Researcher: The target is the addiction module toxin RelE from Candidatus Saccharibacteria.

Target sequence: MFTNNYRVLFEDYSERHYIKKFKKDYGNQWLVTRKALVAQLSHIDQLVLNGRTNPPIHRTEDNKEWIVKHEFAVAGRKQSAKSSGNRVILYVNHNERIVRVLLLYHKNHLGKDTNETAIWQNIVKQEFKDLLAVFNL

Starting minibinder: HDEELEARRQLIEQFIAAVVVSASQIILEEGVEAYDPESDEDVQRLMKKVLKRVKKNFKFDPKLAAKNAPRLKRILKSQAIDLLKAEQ

Backbone model:
């Protein structure tokens, strides 16, 4: 009753293609990072409301569903979230109180001289077809 | 009566979110090993940093916060300890 926590779910696509890289590169620092990220994302509404993350890139007309790009730092790397290059792409459903982690990457994982936004949007369209009709992508 | 209870509920909900977000950020920046959840000194040090960040980044009704200050302090401590233990 006194909590508005969101359940954070990592999509299998993100686990296979991106999180394996973070596990390999960071070991136990990734484990700490994941737990902290889950804690932050469980309050995604407050992050957006208080300007502690980006405003939604896409939202439904009724404002019940969002796509958000959130920046995060890896534990012990002495980087700010903004300077880290690390991003998560989230689907948020306020009615179900669920956050789906669609993509989790470093910007270099998408190619060094290409449009990051176009790349991740195409991946979302290809891999999460259920979201195409929701957001008219 | 009913308006006061709802305002208190909203304050507590918002404060929990602010504390969890701020504490998790500090733990990421400094490393979980910087704080022993069983050390009162370390917990108090984390609580001080969390509260400073909460006050910087989140806005609360100052009269309602003052009225509920003991409960908010208990929430701050319990959330900080829980996050440190979860990150172990």
């Amino acid at each position: 009753m006194f909590t508005n926590n969101y359940r954070v779910l990592f999509e299998d696509y993100s686990e296979r293609h991106y999180i394996k890289k973070f596990k390999k590169d960071y070991g136990n620092q990734w484990l700490v990072t994941r737990k902290a990220l889950v804690a932050q994302l469980s309050h995604i509404d407050q992050l957006v409301l208080n300007g502690r993350t980006n405003p939604p890139i896409h939202r439904t007309e009724d404002n019940k569903e969002w796509i958000v790009k959130h920046e995060f730092a890896v534990a012990g790397r002495k980087q700010s979230a903004k300077s880290s290059g690390n991003r998560v792409i989230l689907y948020v459903n306020h009615n179900e109180r669920i956050v789906r982690v669609l993509l989790l990457y470093h910007k270099n994982h998408l190619g060094k001289d290409t449009n990051e936004t176009a790349i991740w949007q195409n991946i979302v369209k290809q891999e999460f077809k259920d979201l195409l009709a929701v957001f008219n992508l | 009566h009913d308006e006061e209870l709802e305002a208190r509920r909203q304050l507590i909900e918002q404060f929990i979110a602010a504390v969890v977000v701020s504490a998790s950020q500090i733990i990421l920046e400094e490393g979980v090993e910087a704080y022993d959840p069983e050390s009162d000194e370390d917990v108090q040090r984390l609580m001080k940093k969390v509260l400073k960040r909460v006050k910087k980044n989140f806005k609360f009704d100052p009269k309602l916060a003052a009225k509920n200050a003991p409960r908010l302090k208990r929430i701050l401590k319990s959330q900080a300890i829980d996050l440190l233990k979860a990150e172990q």

Modeller: Every structure and binding outcome here is a computed prediction, with no measurement behind it.

Researcher: What does Leu28→Ala do in the binder's first helix?

Modeller: Computed binding goes down sharply. Leu28 lies against the target's Thr33, Ala36 and Ala75, with a backbone hydrogen bond to Gly76. The alanine variant has no reliable placement, suggesting that this design depends on leucine's nonpolar bulk.

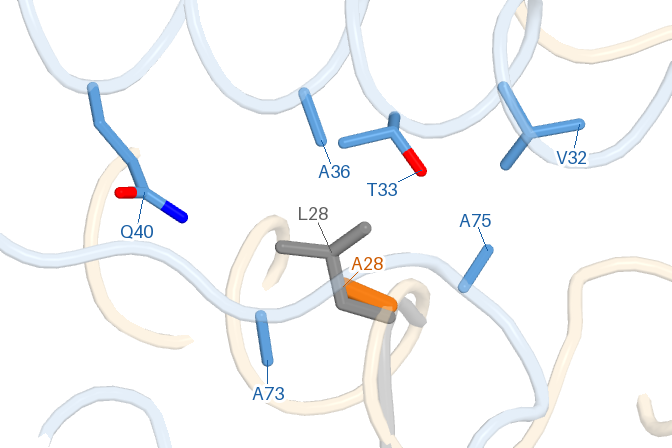
Leu28→Ala overlaid on the earlier pose near target Thr33, Ala36 and Ala75, with the old side chain gray, the new one orange and target residues blue. Throughout, dashed lines are the polar contacts of just the one model drawn; the text counts only contacts that most of the models share.

Researcher: And Arg9→Ala/Leu28→Tyr?

Modeller: The pair is predicted to bind much worse, with no dependable pose. Alanine removes the long side chain resting on the target's Phe2, while tyrosine may be too large for leucine's spot. Either could be responsible.

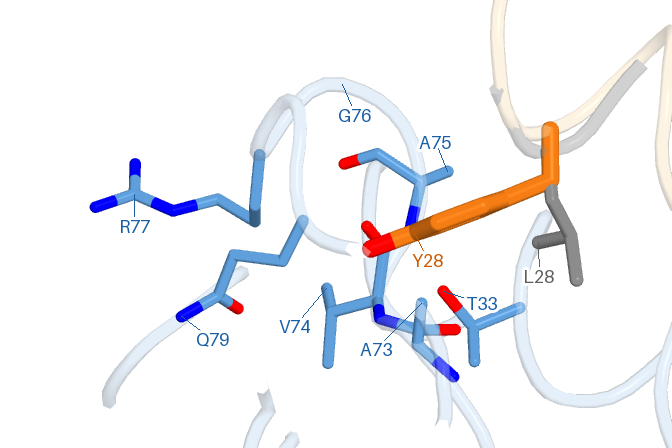
Leu28→Tyr overlaid on the earlier pose near target Thr33, Ala75 and Gly76.

Researcher: What about Gln14→Lys, also in the first helix?

Modeller: Computed binding goes up. Glutamine only grazes the target's Gln46, whereas lysine hydrogen-bonds to its Asn50. The longer, flexible side chain probably helps it reach that polar partner. This variant becomes the reference, the best design so far and the base for further substitutions.

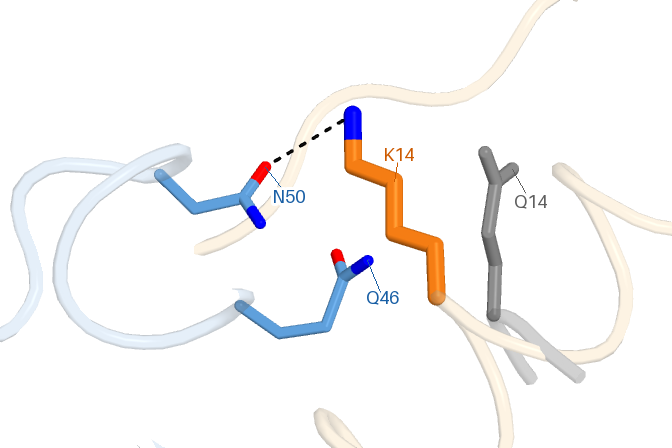
Gln14→Lys beside target Gln46 and Asn50.

Researcher: How does Ser24→Ala/Asn57→Gln fare?

Modeller: It is predicted to bind far worse, and its placement is uncertain. In the reference, Ser24 touches the target's Ala36 and hydrogen-bonds to Gln40, while Asn57, in the second helix, lies against the target's Arg52 and hydrogen-bonds to it. Losing the hydroxyl or lengthening the amide side chain could each upset a bond, but this step cannot separate them.

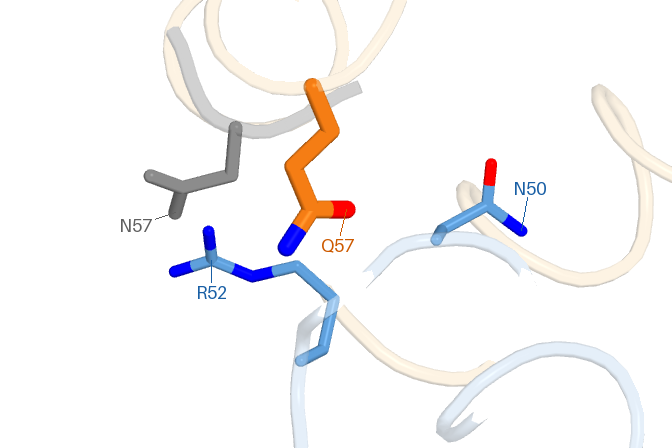
Asn57→Gln overlaid on the earlier pose near target Asn50 and Arg52.

Researcher: Suppose we take Lys14→His.

Modeller: Computed binding falls steeply, so Lys14 stays. Histidine still hydrogen-bonds to the target's Asn50, rests against it and adds a bond to Gln46, so the contacts don't explain the drop. Lysine's charge or flexibility may matter beyond the bond itself.

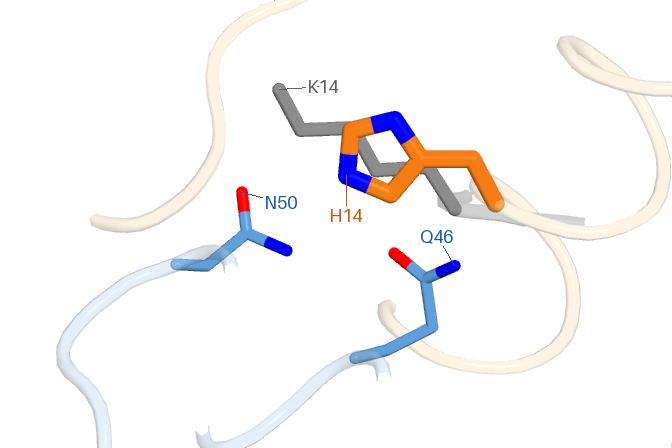
Lys14→His beside target Gln46 and Asn50.

Researcher: What happens with Leu28→Glu?

Modeller: A large drop in computed binding follows, with no credible pose. The reference's leucine sits among the target's Val32, Thr33, Ala36 and Ala75. That mostly nonpolar patch would offer a carboxylate little in exchange for the water it sheds.

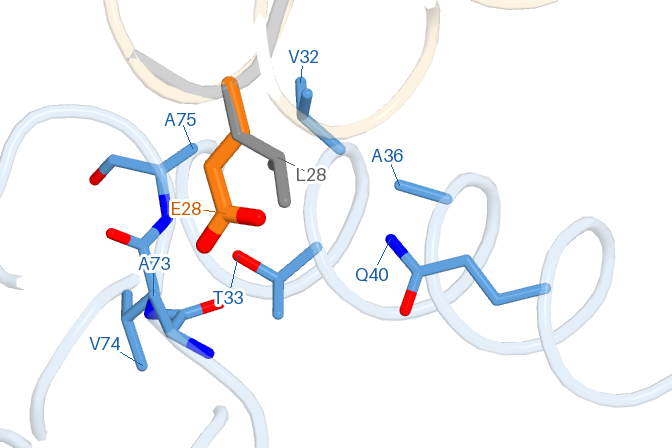
Leu28→Glu overlaid on the earlier pose near target Val32, Thr33, Ala36 and Ala75.

Researcher: And Leu83→Tyr, in the third helix?

Modeller: That is predicted to bind much better, and it becomes the reference. Leucine hardly reaches the target's Ala39. Tyrosine settles against it and hydrogen-bonds to the backbone of Ala36, while the binder's Glu87 loses its own bond to that backbone. A ring tipped with a hydroxyl plausibly suits this spot by covering a small nonpolar residue and bonding beside it.

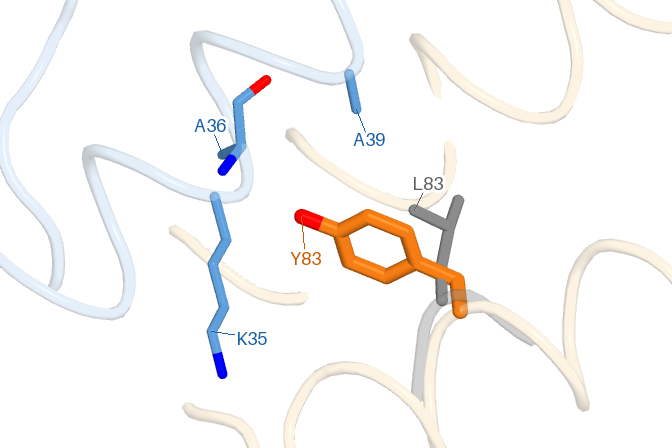
Leu83→Tyr beside target Lys35, Ala36 and Ala39.

Researcher: What does Ala86→Gln do in the binder's tail?

Modeller: Computed binding goes down a long way. Both residues make a backbone hydrogen bond to the target's Lys35, so the longer side chain adds no contact. Elsewhere the fit shifts: Lys14 loses its bond to the target's Asn50, and Ala17 leaves the target's Gln46, although other packing appears. Those distant losses may contribute.

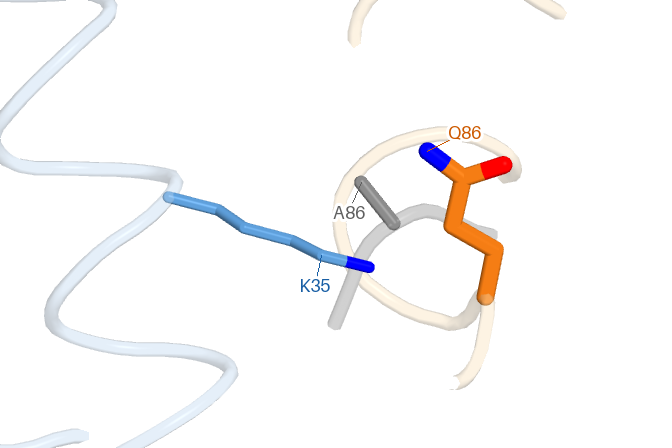
Ala86→Gln beside target Lys35, with the old binder overlaid on the new pose.

Researcher: How about Asn57→Val?

Modeller: The variant is predicted to bind far worse. Valine's side chain cannot hydrogen-bond to the target's Arg52 as asparagine does, and it keeps no stable target contact. The binder's neighbouring Phe58 also loses touch with the target's Asn50. Despite new contacts from the tail, the design seems to need a polar partner for Arg52.

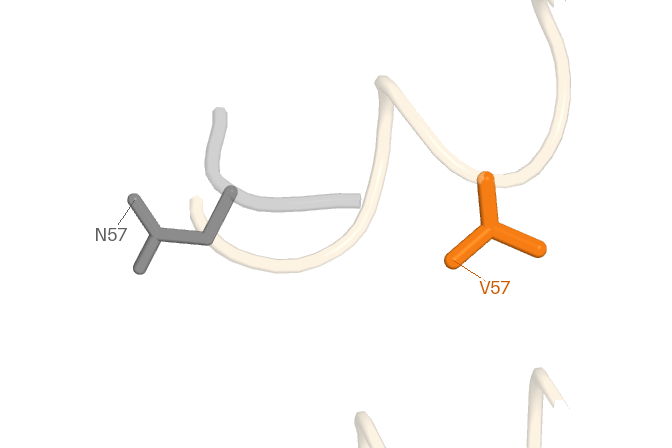
Asn57→Val, with the old binder overlaid on the new pose and no target residue near enough to draw.

Researcher: And Ala17→Tyr, in the first helix?

Modeller: Computed binding drops heavily, and no trustworthy pose emerges. Ala17 fits against the target's His43 and Gln46. Where a methyl group already makes contact, an aromatic ring probably has too little room.

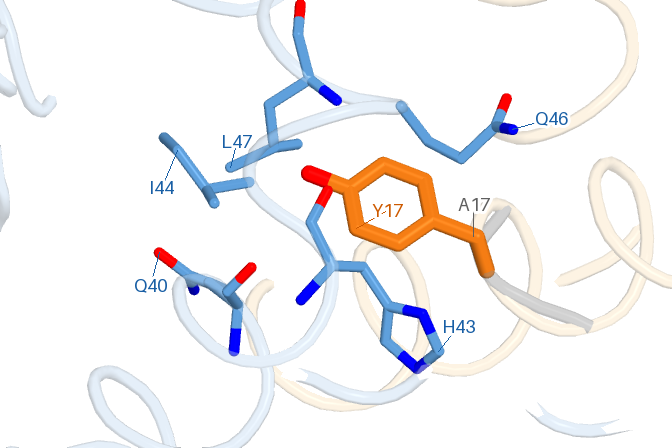
Ala17→Tyr overlaid on the earlier pose near target His43, Gln46 and Leu47.

Researcher: What comes of Val21→Leu/Phe58→Met?

Modeller: Together they are predicted to bind much worse. Leucine keeps valine's contacts with the target's Gln40 and Leu47 and also reaches Arg52. Methionine, in the loop after the second helix, touches the target's Asn50 and Arg52 as phenylalanine does. However, the binder's Asn57 trades its side-chain bond to Arg52 for one involving backbone. Altered packing around that arginine may be costly, though neither substitution is isolated.

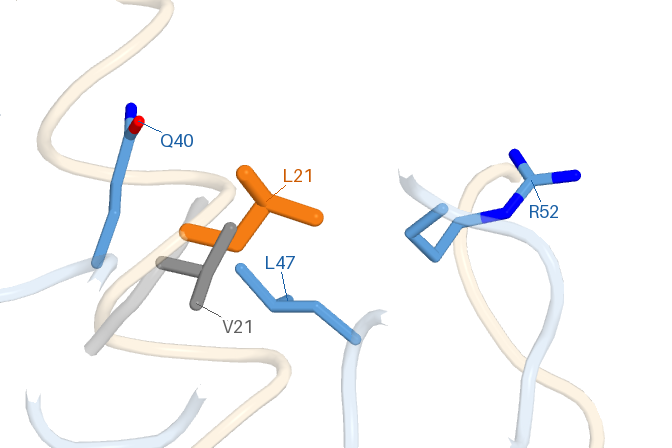
Val21→Leu beside target Gln40, Leu47 and Arg52.

Researcher: And Glu13→Gln/Glu87→Pro?

Modeller: Computed binding goes up, making this the reference. Glu13 hydrogen-bonds to the target's Asn4 but lies near its negatively charged Asp45. Glutamine gives up the bond, keeps the packing and removes the like-charge pairing. In the tail, proline only brushes the target's Lys35, where Glu87 had rested. Tyr83 now leans on Lys35 and gains a backbone bond to it, and Gln88 meets the target's Leu31. Relieved repulsion, a reseated tail or both could explain the gain.

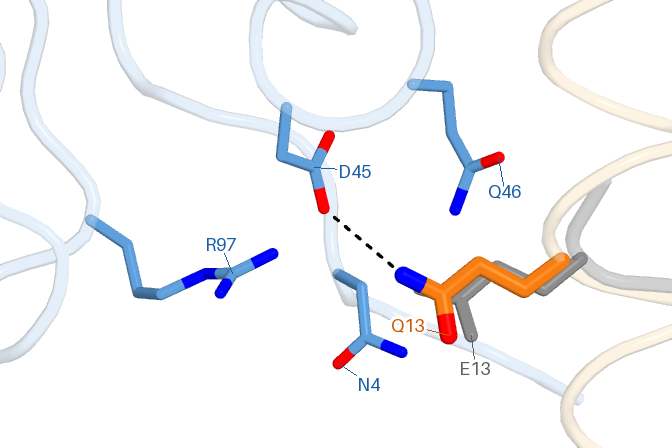
Glu13→Gln beside target Asn4, Asp45 and Gln46.

Researcher: What does Lys14→Gly give?

Modeller: It is predicted to bind worse. With no side chain, the position loses the bond to the target's Asn50 and nearly all contact with Gln46. Contacts also shuffle along the helix, with Leu28 leaving the target's Ala73 and Val74. Glycine's tendency to loosen helices may add to the cost.

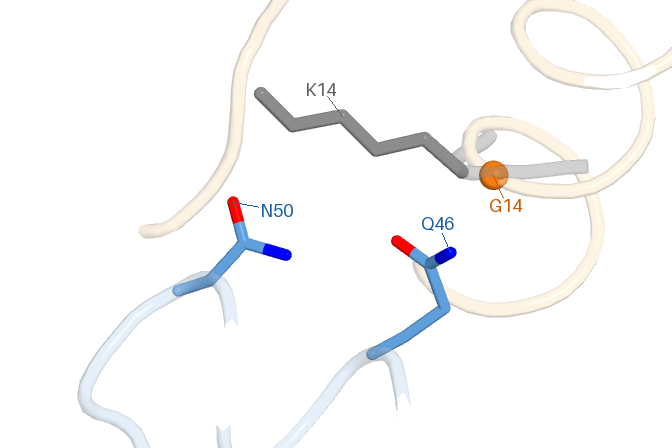
Lys14→Gly beside target Gln46 and Asn50.

Researcher: How does Ser24→Asn do?

Modeller: Computed binding goes down markedly, leaving no convincing pose. Asparagine can form hydrogen bonds too, but serine's place against the target's Ala36 and Gln40 is probably too tight for it.

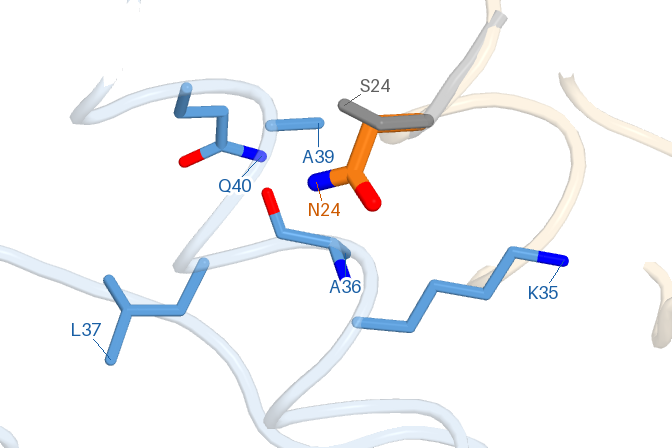
Ser24→Asn overlaid on the earlier pose near target Ala36, Ala39 and Gln40.

Researcher: What about Lys14→Glu/Ser24→Glu?

Modeller: This pair is predicted to bind far worse, again without a settled placement. It reverses the charge facing the target's Gln46 and Asn50, and puts a larger, charged group beside the target's Gln40. Both positions are sensitive individually, so the loss cannot be assigned to one.

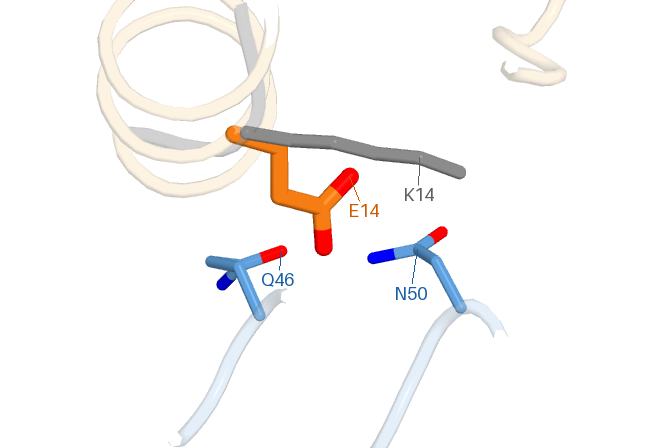
Lys14→Glu overlaid on the earlier pose near target Gln46 and Asn50.

Researcher: And Leu28→Ala/Phe58→Trp?

Modeller: Computed binding is about unchanged, so the reference stands. Leu28 spans the target's Val32, Thr33, Ala73, Val74 and Ala75. Alanine keeps only Ala75 and gains a backbone bond to Gly76. Tryptophan retains phenylalanine's contacts with the target's Asn50 and Arg52 and adds Leu47. Leu28→Ala alone is very damaging in the starting design, so either the larger ring compensates or the substitutions adopted since then make leucine less necessary.

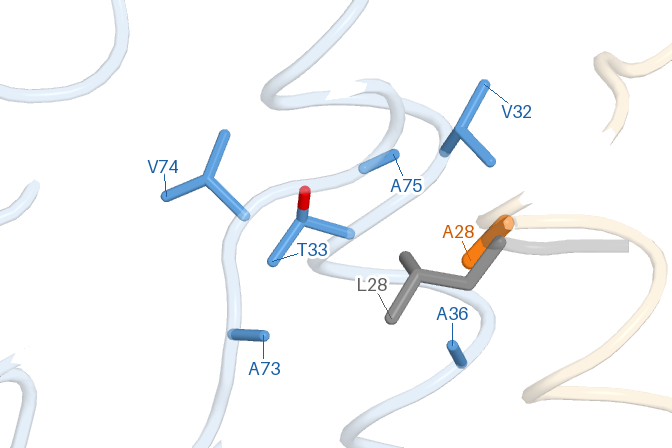
Leu28→Ala beside target Val32, Thr33, Val74 and Ala75.

Researcher: Which design comes out best overall?

Modeller: The one carrying Glu13→Gln/Gln14→Lys/Leu83→Tyr/Glu87→Pro. It is predicted to bind far better than the start, with a confidently modelled interface.

Final sequence: HDEELEARRQLIQKFIAAVVVSASQIILEEGVEAYDPESDEDVQRLMKKVLKRVKKNFKFDPKLAAKNAPRLKRILKSQAIDYLKAPQ

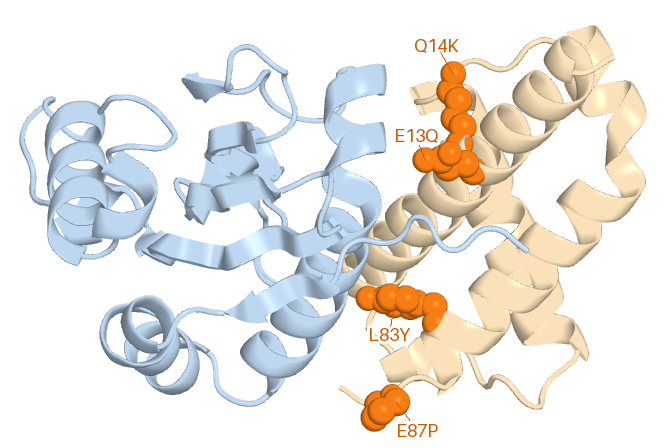
The whole final complex, with the target pale blue, the binder pale orange and side chains that differ from the start as orange spheres.

Researcher: So what does this target want from a binder?

Modeller: The predictions favor a closely fitted first helix. They keep small residues at its centre, with Ala17 against the target's His43 and Gln46 and Ser24 bonding to its Gln40, alongside the nonpolar Val20 and Val21. Leu28 covers the target's patch around Val32 and Ala75, and Lys14 reaches its Asn50. Neutral Gln13 near the target's Asp45 is favored together with Pro87.

Beyond that helix, the predictions favor polar Asn57 with an aromatic neighbour at 58 against the target's Arg52. Tyr83, lying on the target's Ala39 and bonding to the backbone of Ala36, gives the clearest single gain.

They disfavor bulk at binder positions 17 and 24, glutamate at 28, histidine or glycine at 14, valine at 57 and glutamine at 86. Shrinking Leu28 is risky, being tolerated only in the improved design with Trp58 present.